# A nanobody against a response regulator

The nanobody covers a surface of this response regulator made of loops and short stretches of helix, where methionine and proline side chains lie among charged ones. Structures and binding outcomes here are all computed, not measured.

Target: MMKILIVEDNPVNLELFQDLIELEGYEVVSAFTGHEAIEKAKREMPDIILMDIQLPEMDGWETTKILKKTPETRAIPIIALTAHAMEGDREKALDLGCDSYISKPINTRTFISDIKKVLSSSPAFDED

Starting nanobody: QVQLVESGGGLVQVGGSLRLSCVVSGSTISDYDVGWYRQAPGKRREMVADIQPDGEADYAGSVKGRFTISRDNAKKTSYLQMNNVKPEDTGVYYCRLSGRRQYWGQGTQVTVSS

Co-folded model of the target and the binder:
């Protein structure tokens, strides 16, 4: 079962993201801060991290940089969540090693498929 | 189906040596970090060593200088050479393949006795 770490300080957004992901049958772990995210990523070793870039105290860019330098977590794919998906933000996310980004407010019709795209950027074929 | 199988565990005397192997089937390992983790009873699983695709290795402080991780991508295998073992090295050792997906082996028991 896939385990997804959601890093989001807004409880309404977190509830929405969690509900959508859990409907897909995935396990969710949540963190409200960058420090909590780093701790839980090391403890839970999730399959993917959804990182809200606009976090209190330690922003999501700094958190991402730390995760990508830590042996336990550096290989875990990270999707950046950002309120203003400008081209500079995309480039910054890629420079820090993020695999993709999603602009907020999310499109509930495409949110899961965007995540699945990262999890199987070359979809594994079930050879029947 | 990706599977990781550890082997080489067993009983080893304090100060002795042991070599663990992790063989991967169902995937190449070339694009993955390969890691070794251990868990003693009642404790959290902890990283012991990790080796990146380019061969760069990282070690827990408690094993640095004593353990060596390596990989053979052609054989889809990682090795953990454990030298000068100590009682605190006792535990179940797990292989991890980490990249776009995370895979774990079932573990192999290492017991260090005096």
């Amino acid at each position: 079962m896939m385990k997804i770490l959601i890093v989001e300080d807004n409880p309404v957004n977190l509830e929405l993201f969690q509900d959508l992901i859990e409907l897909e049958g995935y396990e969710v772990v949540s963190a409200f801060t960058g420090h909590e995210a780093i701790e839980k990523a090391k403890r839970e070793m999730p399959d993917i991290i959804l990182m809200d870039i606009q976090l209190p105290e330690m922003d999501g860019w700094e958190t991402t940089k730390i995760l990508k330098k830590t042996p336990e977590t550096r290989a875990i794919p990270i999707i950046a969540l950002t309120a203003h998906a400008m081209e500079g933000d995309r480039e910054k996310a890629l420079d820090l090693g993020c695999d993709s980004y999603i602009s907020k407010p999310i499109n509930t019709r495409t949110f899961i498929s965007d995540i699945k795209k990262v999890l199987s950027s070359s979809p594994a074929f079930d050879e029947d | 189906q990706v599977q990781l199988v550890e082997s080489g565990g067993g009983l080893v005397q304090v100060g002795g040596s042991l070599r663990l192997s992790c063989v991967v089937s169902g995937s190449t390992i070339s694009d993955y970090d390969v890691g070794w983790y251990r868990q003693a009873p009642g404790k959290r699983r902890e990283m012991v060593a990790d080796i990146q695709p380019d061969g760069e290795a990282d070690y827990a402080g408690s094993v640095k200088g004593r353990f060596t991780i390596s990989r053979d991508n052609a054989k889809k295998t990682s090795y953990l050479q454990m030298n000068n073992v100590k009682p605190e090295d006792t535990g179940v050792y797990y292989c991890r393949l980490s990249g776009r997906r995370q895979y774990w082996g079932q573990g192999t028991q290492v017991t260090v006795s005096s």

Numbering is sequential along each chain, not by an antibody scheme. At the start, the binder's CDR1 and CDR2 loops gather around the target's Pro71 and Arg74, its framework covers Met45, and CDR3 reaches Met2, Asp99 and Ser121. Each trial edits the running best, initially this starting design, and is compared with it.

## Trial 1: D33S, D58S, R96E, R100F

These edits are expected to reduce affinity sharply, and no reliable pose emerges. They remove the salt bridges from binder Asp33 and Asp58 to target Arg74, and from binder Arg100 to target Asp99. Binder Arg96, which rested on Met45 and hydrogen-bonded to the Glu72 backbone, also reverses charge. Any of these changes could matter.

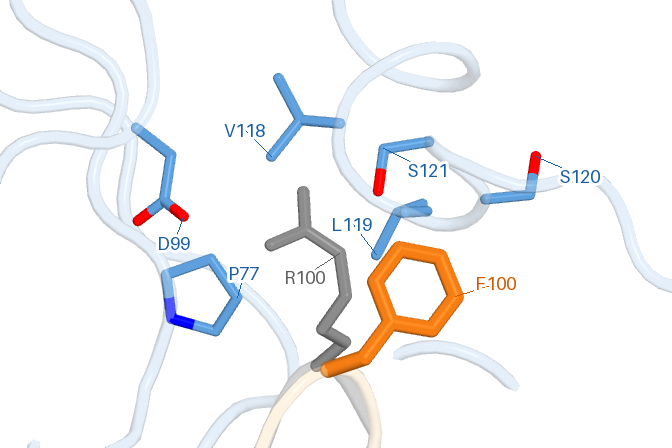
R100F, overlaid on the earlier pose, near target Pro77, Asp99 and Ser121, with the old side chain gray, the new one orange and target residues blue. Each close-up shows one of several predicted models, with close polar atoms joined by dashes; the text counts only contacts that most of the models share.

## Trial 2: D33Y, D50Y, Q52W, G99Y

A large reduction in affinity is expected. Binder Asp33 and Asp50 paired with target Arg74, and Gln52 lay against it. Aromatic rings can stack on arginine, but here they may crowd it while removing its charge partners. With no dependable pose, this remains an inference.

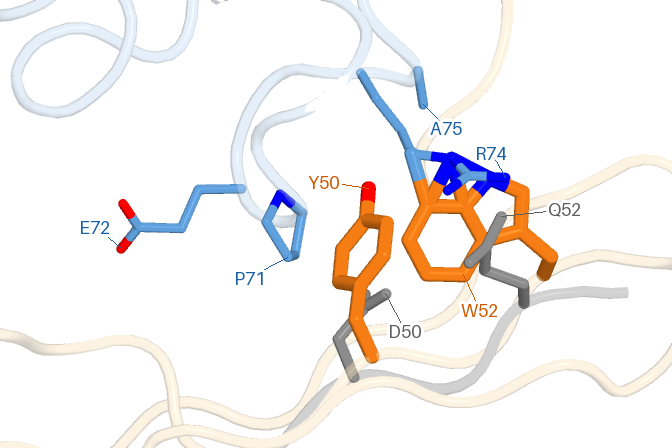
D50Y and Q52W beside target Pro71, Glu72, Arg74 and Ala75.

## Trial 3: Q52D

This CDR2 edit is expected to reduce affinity greatly. Binder Gln52 rested against target Arg74, so an acid looks attractive, yet the binding mode becomes uncertain. Aspartate is shorter and may add too much negative charge beside the binder's Asp33, Asp50 and Asp58.

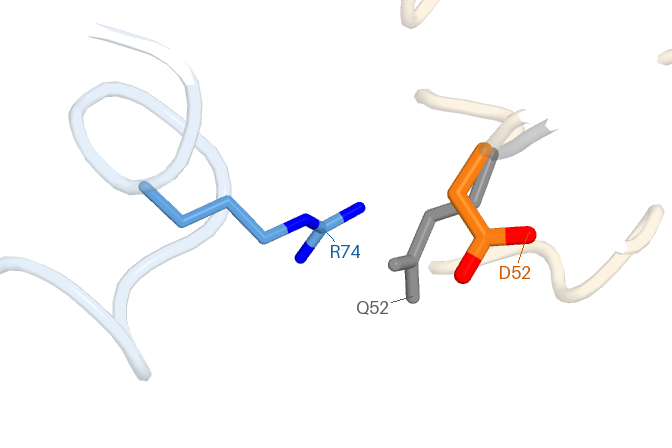
Q52D, overlaid on the earlier pose, beside target Arg74.

## Trial 4: D50E

Lengthening this CDR2 acid is expected to reduce affinity substantially. Binder Asp50 touched target Pro71 and formed a salt bridge with Arg74. Glutamate keeps the charge but yields no trustworthy pose, perhaps because its carboxylate is carried into a less suitable spot.

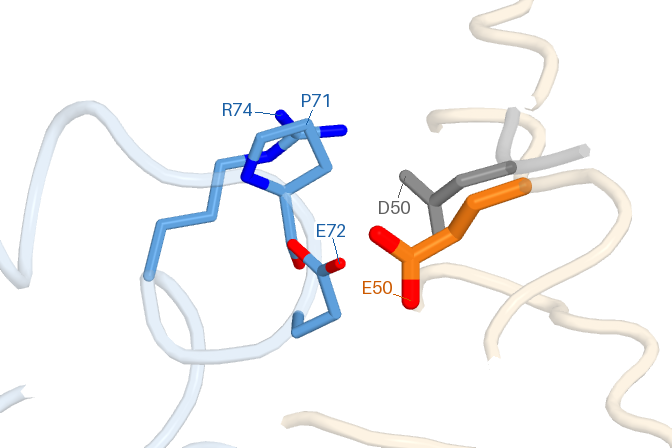
D50E beside target Pro71, Glu72 and Arg74.

## Trial 5: Q52H, D58S, R100L

Together these are expected to reduce affinity by a wide margin. Serine cannot reproduce binder Asp58's salt bridge to target Arg74, nor leucine Arg100's bridge to target Asp99, and histidine reshapes another neighbor of Arg74. The lost charge pairs may explain why the pose is unresolved.

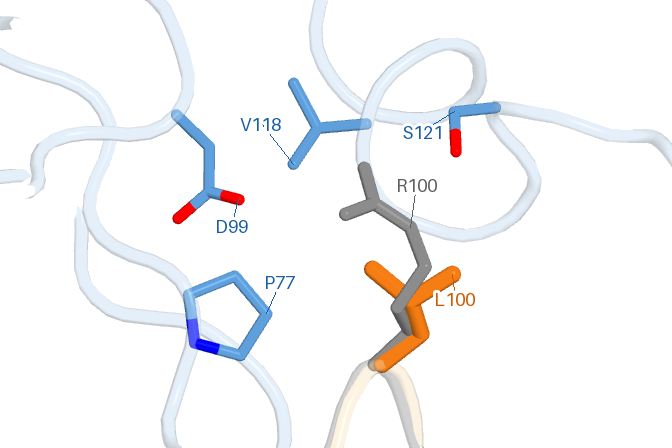
R100L, overlaid on the earlier pose, near target Pro77, Asp99 and Ser121.

## Trial 6: S98T, G99P, Q102A

Affinity is expected to fall steeply with these CDR3 edits. The original residues only grazed the target, around Ala75 to Pro77 and Met45 to Asp47, so lost contacts hardly explain the uncertain pose. Proline in place of glycine restricts the backbone and may distort the loop.

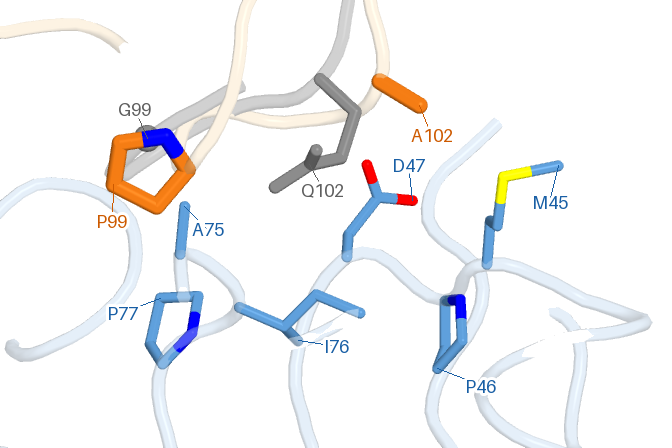
G99P and Q102A, overlaid on the earlier pose, near target Met45 to Asp47 and Ala75 to Pro77.

## Trial 7: R96G, S98N, G99Y, R100Y

This CDR3 rewrite is expected to reduce affinity heavily. It removes binder Arg96's hold on target Met45 and Glu72, along with Arg100's salt bridge to target Asp99. Larger side chains also replace binder Ser98 and Gly99, where room may be limited. No convincing pose remains.

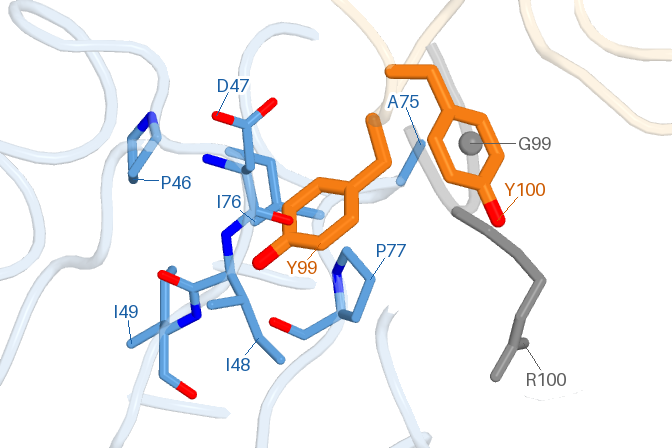
R100Y and G99Y, overlaid on the earlier pose, near target Asp47, Ile76 and Pro77.

## Trial 8: D50Q

This edit is expected to enhance affinity and becomes the running best. Binder residue 50 gives up its salt bridge to target Arg74, but still rests on Pro71 and gains a hydrogen bond to its backbone. Glutamate has much the same reach and fared poorly, so the amide is probably what helps: it can donate to a backbone carbonyl, which a carboxylate cannot.

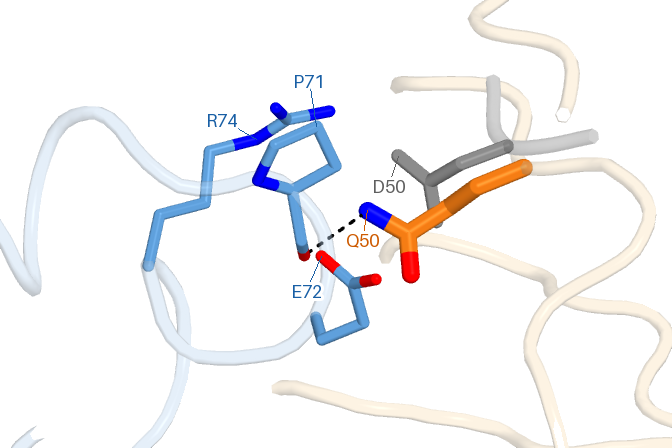
D50Q beside target Pro71, Glu72 and Arg74.

## Trial 9: Q52R

Arginine here is expected to reduce affinity markedly. Binder Gln52 lay against target Arg74, and its replacement brings positive charges together. Repulsion might contribute in this sequence, though there is no reliable pose to show it.

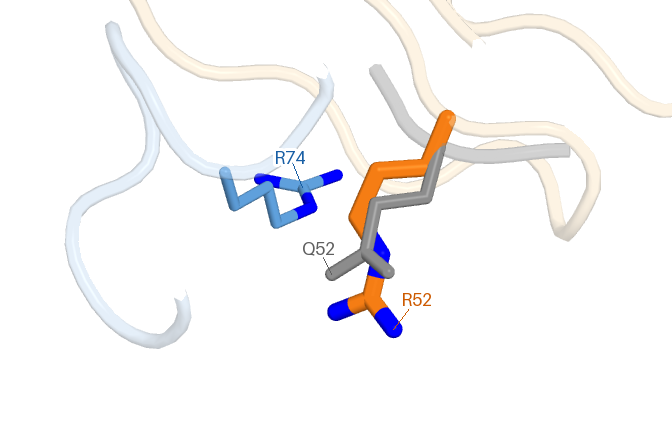
Q52R beside target Arg74.

## Trial 10: S27V, S98I, G99L

These hydrophobic edits are expected to reduce affinity severely. Binder Ser27, in CDR1, brushed target Ala124, while Ser98 and Gly99 skimmed the loop around Ala75. The pose becomes doubtful, suggesting that a light contact need not mean an empty pocket awaiting a larger side chain.

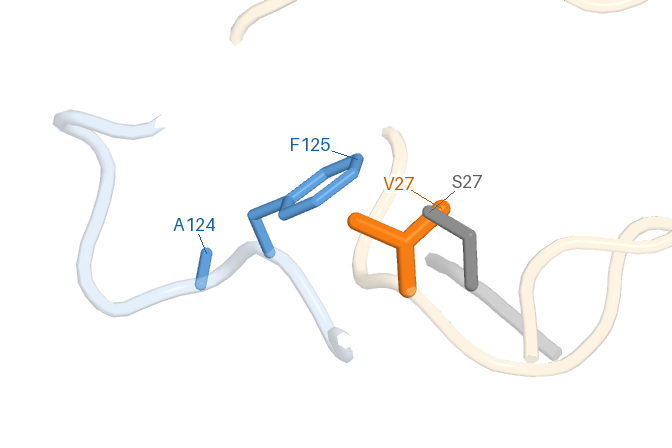
S27V near target Ala124 and Phe125.

## Trial 11: D31E

Affinity is expected to stay essentially unchanged, and the edit is not kept. Neither acid at this CDR1 position makes a lasting target contact, which probably explains the indifference.

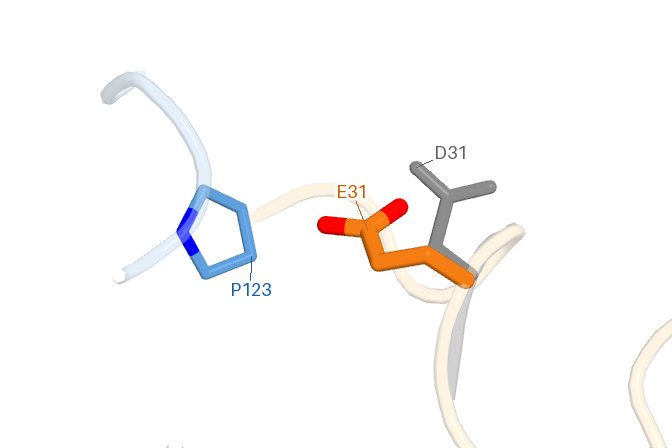
D31E near target Pro123.

## Trial 12: G26N, S27A, Y32L, Q52V

This set is expected to reduce affinity drastically. The CDR1 residues made only glancing contact with Ala124 and Phe125 in the target's tail, whereas binder Gln52 rested on Arg74. A short, branched valine may fit poorly there, or CDR1 may change shape; the unresolved pose cannot separate these explanations.

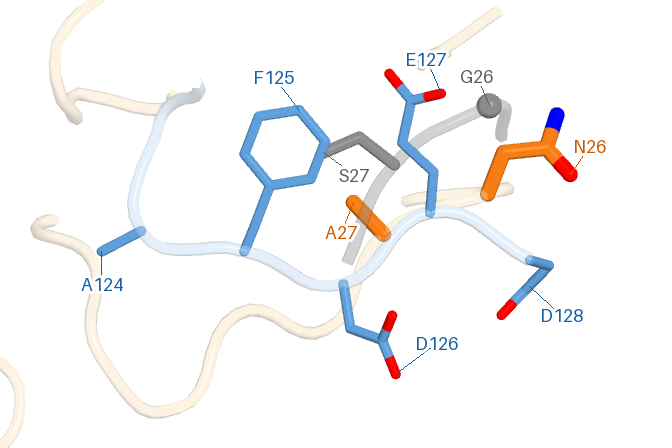
S27A and G26N near the target's tail, Ala124 to Asp128.

## Trial 13: G26D, D58H, S98I, R100L

The expected result is a large reduction in affinity, without a dependable pose. In the running best, binder Asp58 lies against target Pro71 and Arg100 hydrogen-bonds to Ser121. Histidine alters the former contact and leucine's side chain cannot make the latter. Isoleucine also adds bulk near target Ala75.

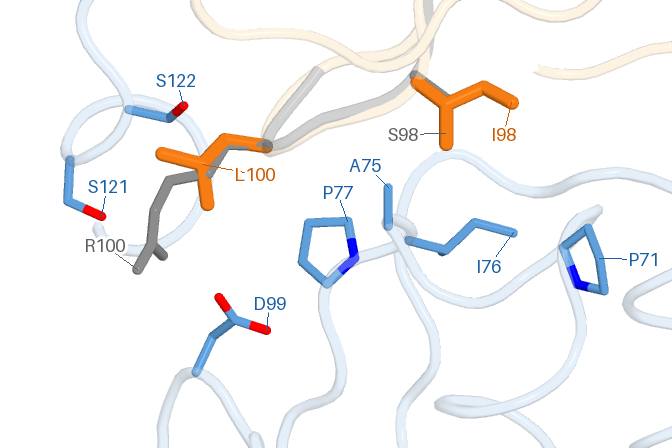
R100L and S98I, overlaid on the earlier pose, near target Ala75, Pro77, Asp99 and Ser121.

## Trial 14: V34I, E56K, S98A, R101P

These edits are expected to enhance affinity greatly, and all enter the running best. Binder residues 34 and 56 make no steady target contact before or after, and Ala98 just grazes Ala75. Residue 101 trades arginine's contact with target Leu119 for proline's with Met2.

Its neighbors gain too: binder Arg100 settles on target Pro77, and Gln102 hydrogen-bonds to the Met45 backbone and, through its own backbone, to Asp47. Proline may hold CDR3 in a favorable shape, but no edit is tested alone.

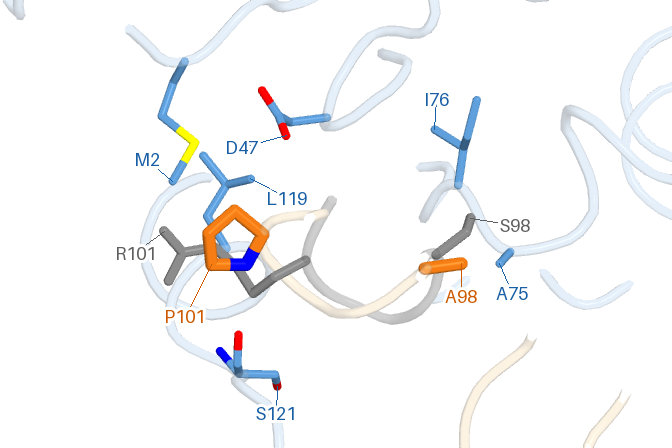
R101P and S98A near target Met2, Asp47, Ala75 and Leu119.

## Trial 15: T28S, D33P, G99I, P101R

This combination is expected to reduce affinity strongly. Binder Asp33 can no longer pair with target Arg74, and Pro101, which sat on Met2, reverts to flexible arginine. Residues 28 and 99 had only faint contacts with the target's tail. Lost charge pairing or altered loop shapes could account for the uncertain pose.

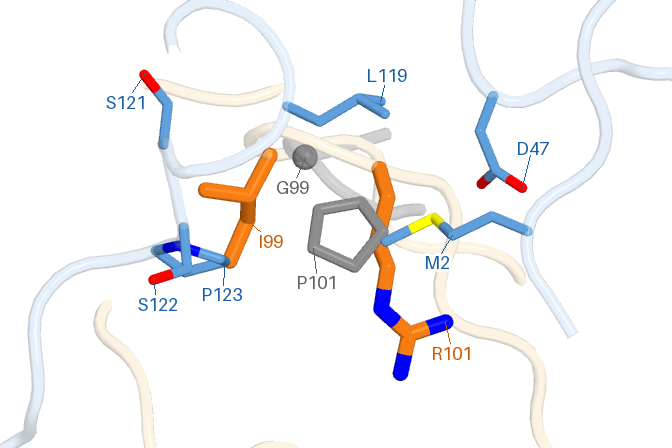
P101R and G99I, overlaid on the earlier pose, near target Met2, Asp47 and Pro123.

## Trial 16: D33Y, L97M, P101Y

A major reduction in affinity is expected, with no credible pose. Tyrosines replace both binder Asp33, a charge partner of target Arg74, and Pro101, which touched Met2. Binder Leu97 had no stable target contact. Added aromatic surface apparently does not make up for what is removed.

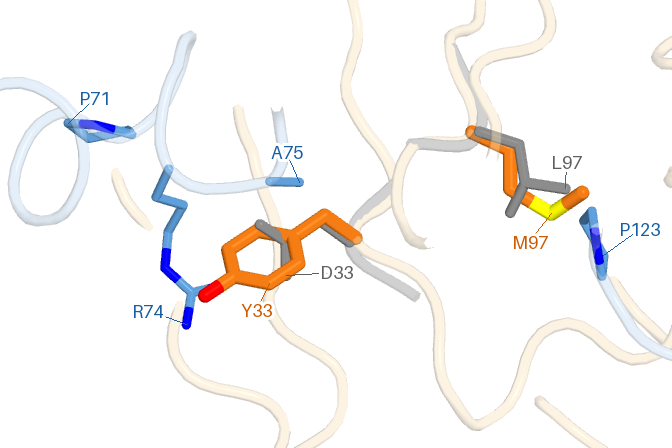
D33Y and L97M, overlaid on the earlier pose, near target Pro71, Arg74, Ala75 and Pro123.

## Trial 17: Y32H, R96E, R100Y

These edits are expected to reduce affinity sharply. Binder Tyr32 had come to rest on target Pro123 and hydrogen-bond to the Ser122 backbone. Glutamate cannot donate Arg96's hydrogen bond to the Glu72 backbone, and tyrosine cannot form Arg100's salt bridge with target Asp99. These losses plausibly combine to leave the pose unsettled.

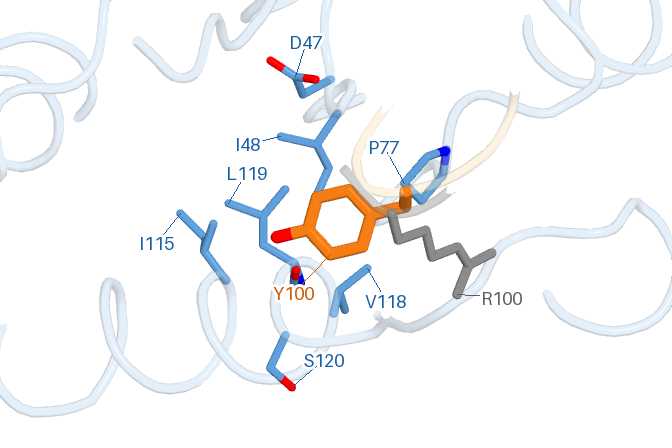
R100Y, overlaid on the earlier pose, near target Pro77, Val118 and Leu119.

## Trial 18: S27K, Q52R, G99A

This set is expected to enhance affinity and is carried forward. Binder residue 27 loses a hydrogen bond to the target's Ala124 backbone, and residue 99 its faint contact with Pro123. Arg52 lies against target Arg74 despite their like charges. Binder Pro101 gains contact with Asp47, while Gln50 stops resting on Pro71 but keeps its hydrogen bond.

These contacts do not clearly explain the gain. Q52R alone fared badly in trial 9, so its effect may depend on the surrounding sequence, or the other edits may outweigh it.

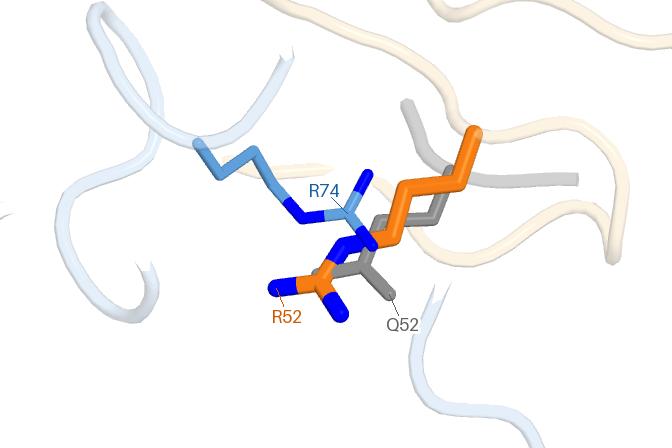
Q52R beside target Arg74.

## The resulting design

The best design overall comes from trial 18 and carries S27K, V34I, D50Q, Q52R, E56K, S98A, G99A and R101P. Its modelled interface is confident, and its affinity is expected to be greatly enhanced over the start.

Final nanobody: QVQLVESGGGLVQVGGSLRLSCVVSGKTISDYDIGWYRQAPGKRREMVAQIRPDGKADYAGSVKGRFTISRDNAKKTSYLQMNNVKPEDTGVYYCRLAARPQYWGQGTQVTVSS

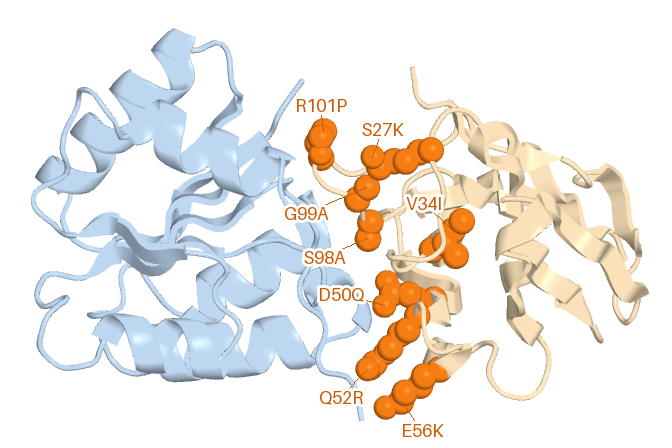
The whole final complex, with the target pale blue, the binder pale orange and side chains that differ from the start as orange spheres.

## What this target wants from a binder

Around target Pro71 and Arg74, the predictions favor an acid at binder position 33 and an amide at 50, with Met47 and Asp58 resting on Pro71. Gln50 is the only gain traced to a single edit. Target Met45 is covered by the framework aromatics Tyr37 and Trp104, which were never varied, and by binder Arg96, which also donates a hydrogen bond to the Glu72 backbone.

In CDR3, the predictions favor arginine at 100, long enough to lie on target Pro77 and Leu119 while pairing with Asp99. They also favor small residues at 98 and 99, proline at 101 against target Met2 and Asp47, and glutamine at 102 to hydrogen-bond with Met45 and Asp47. In CDR1, Tyr32 covers target Pro123.

The predictions argue against glutamate at 50 and aspartate at 52, and support arginine at 52 only in the final combination. Replacing binder Asp33, Arg96 or Arg100, or adding bulk at 98 or 99, always accompanied a large predicted loss of affinity, although each was tried only alongside other edits.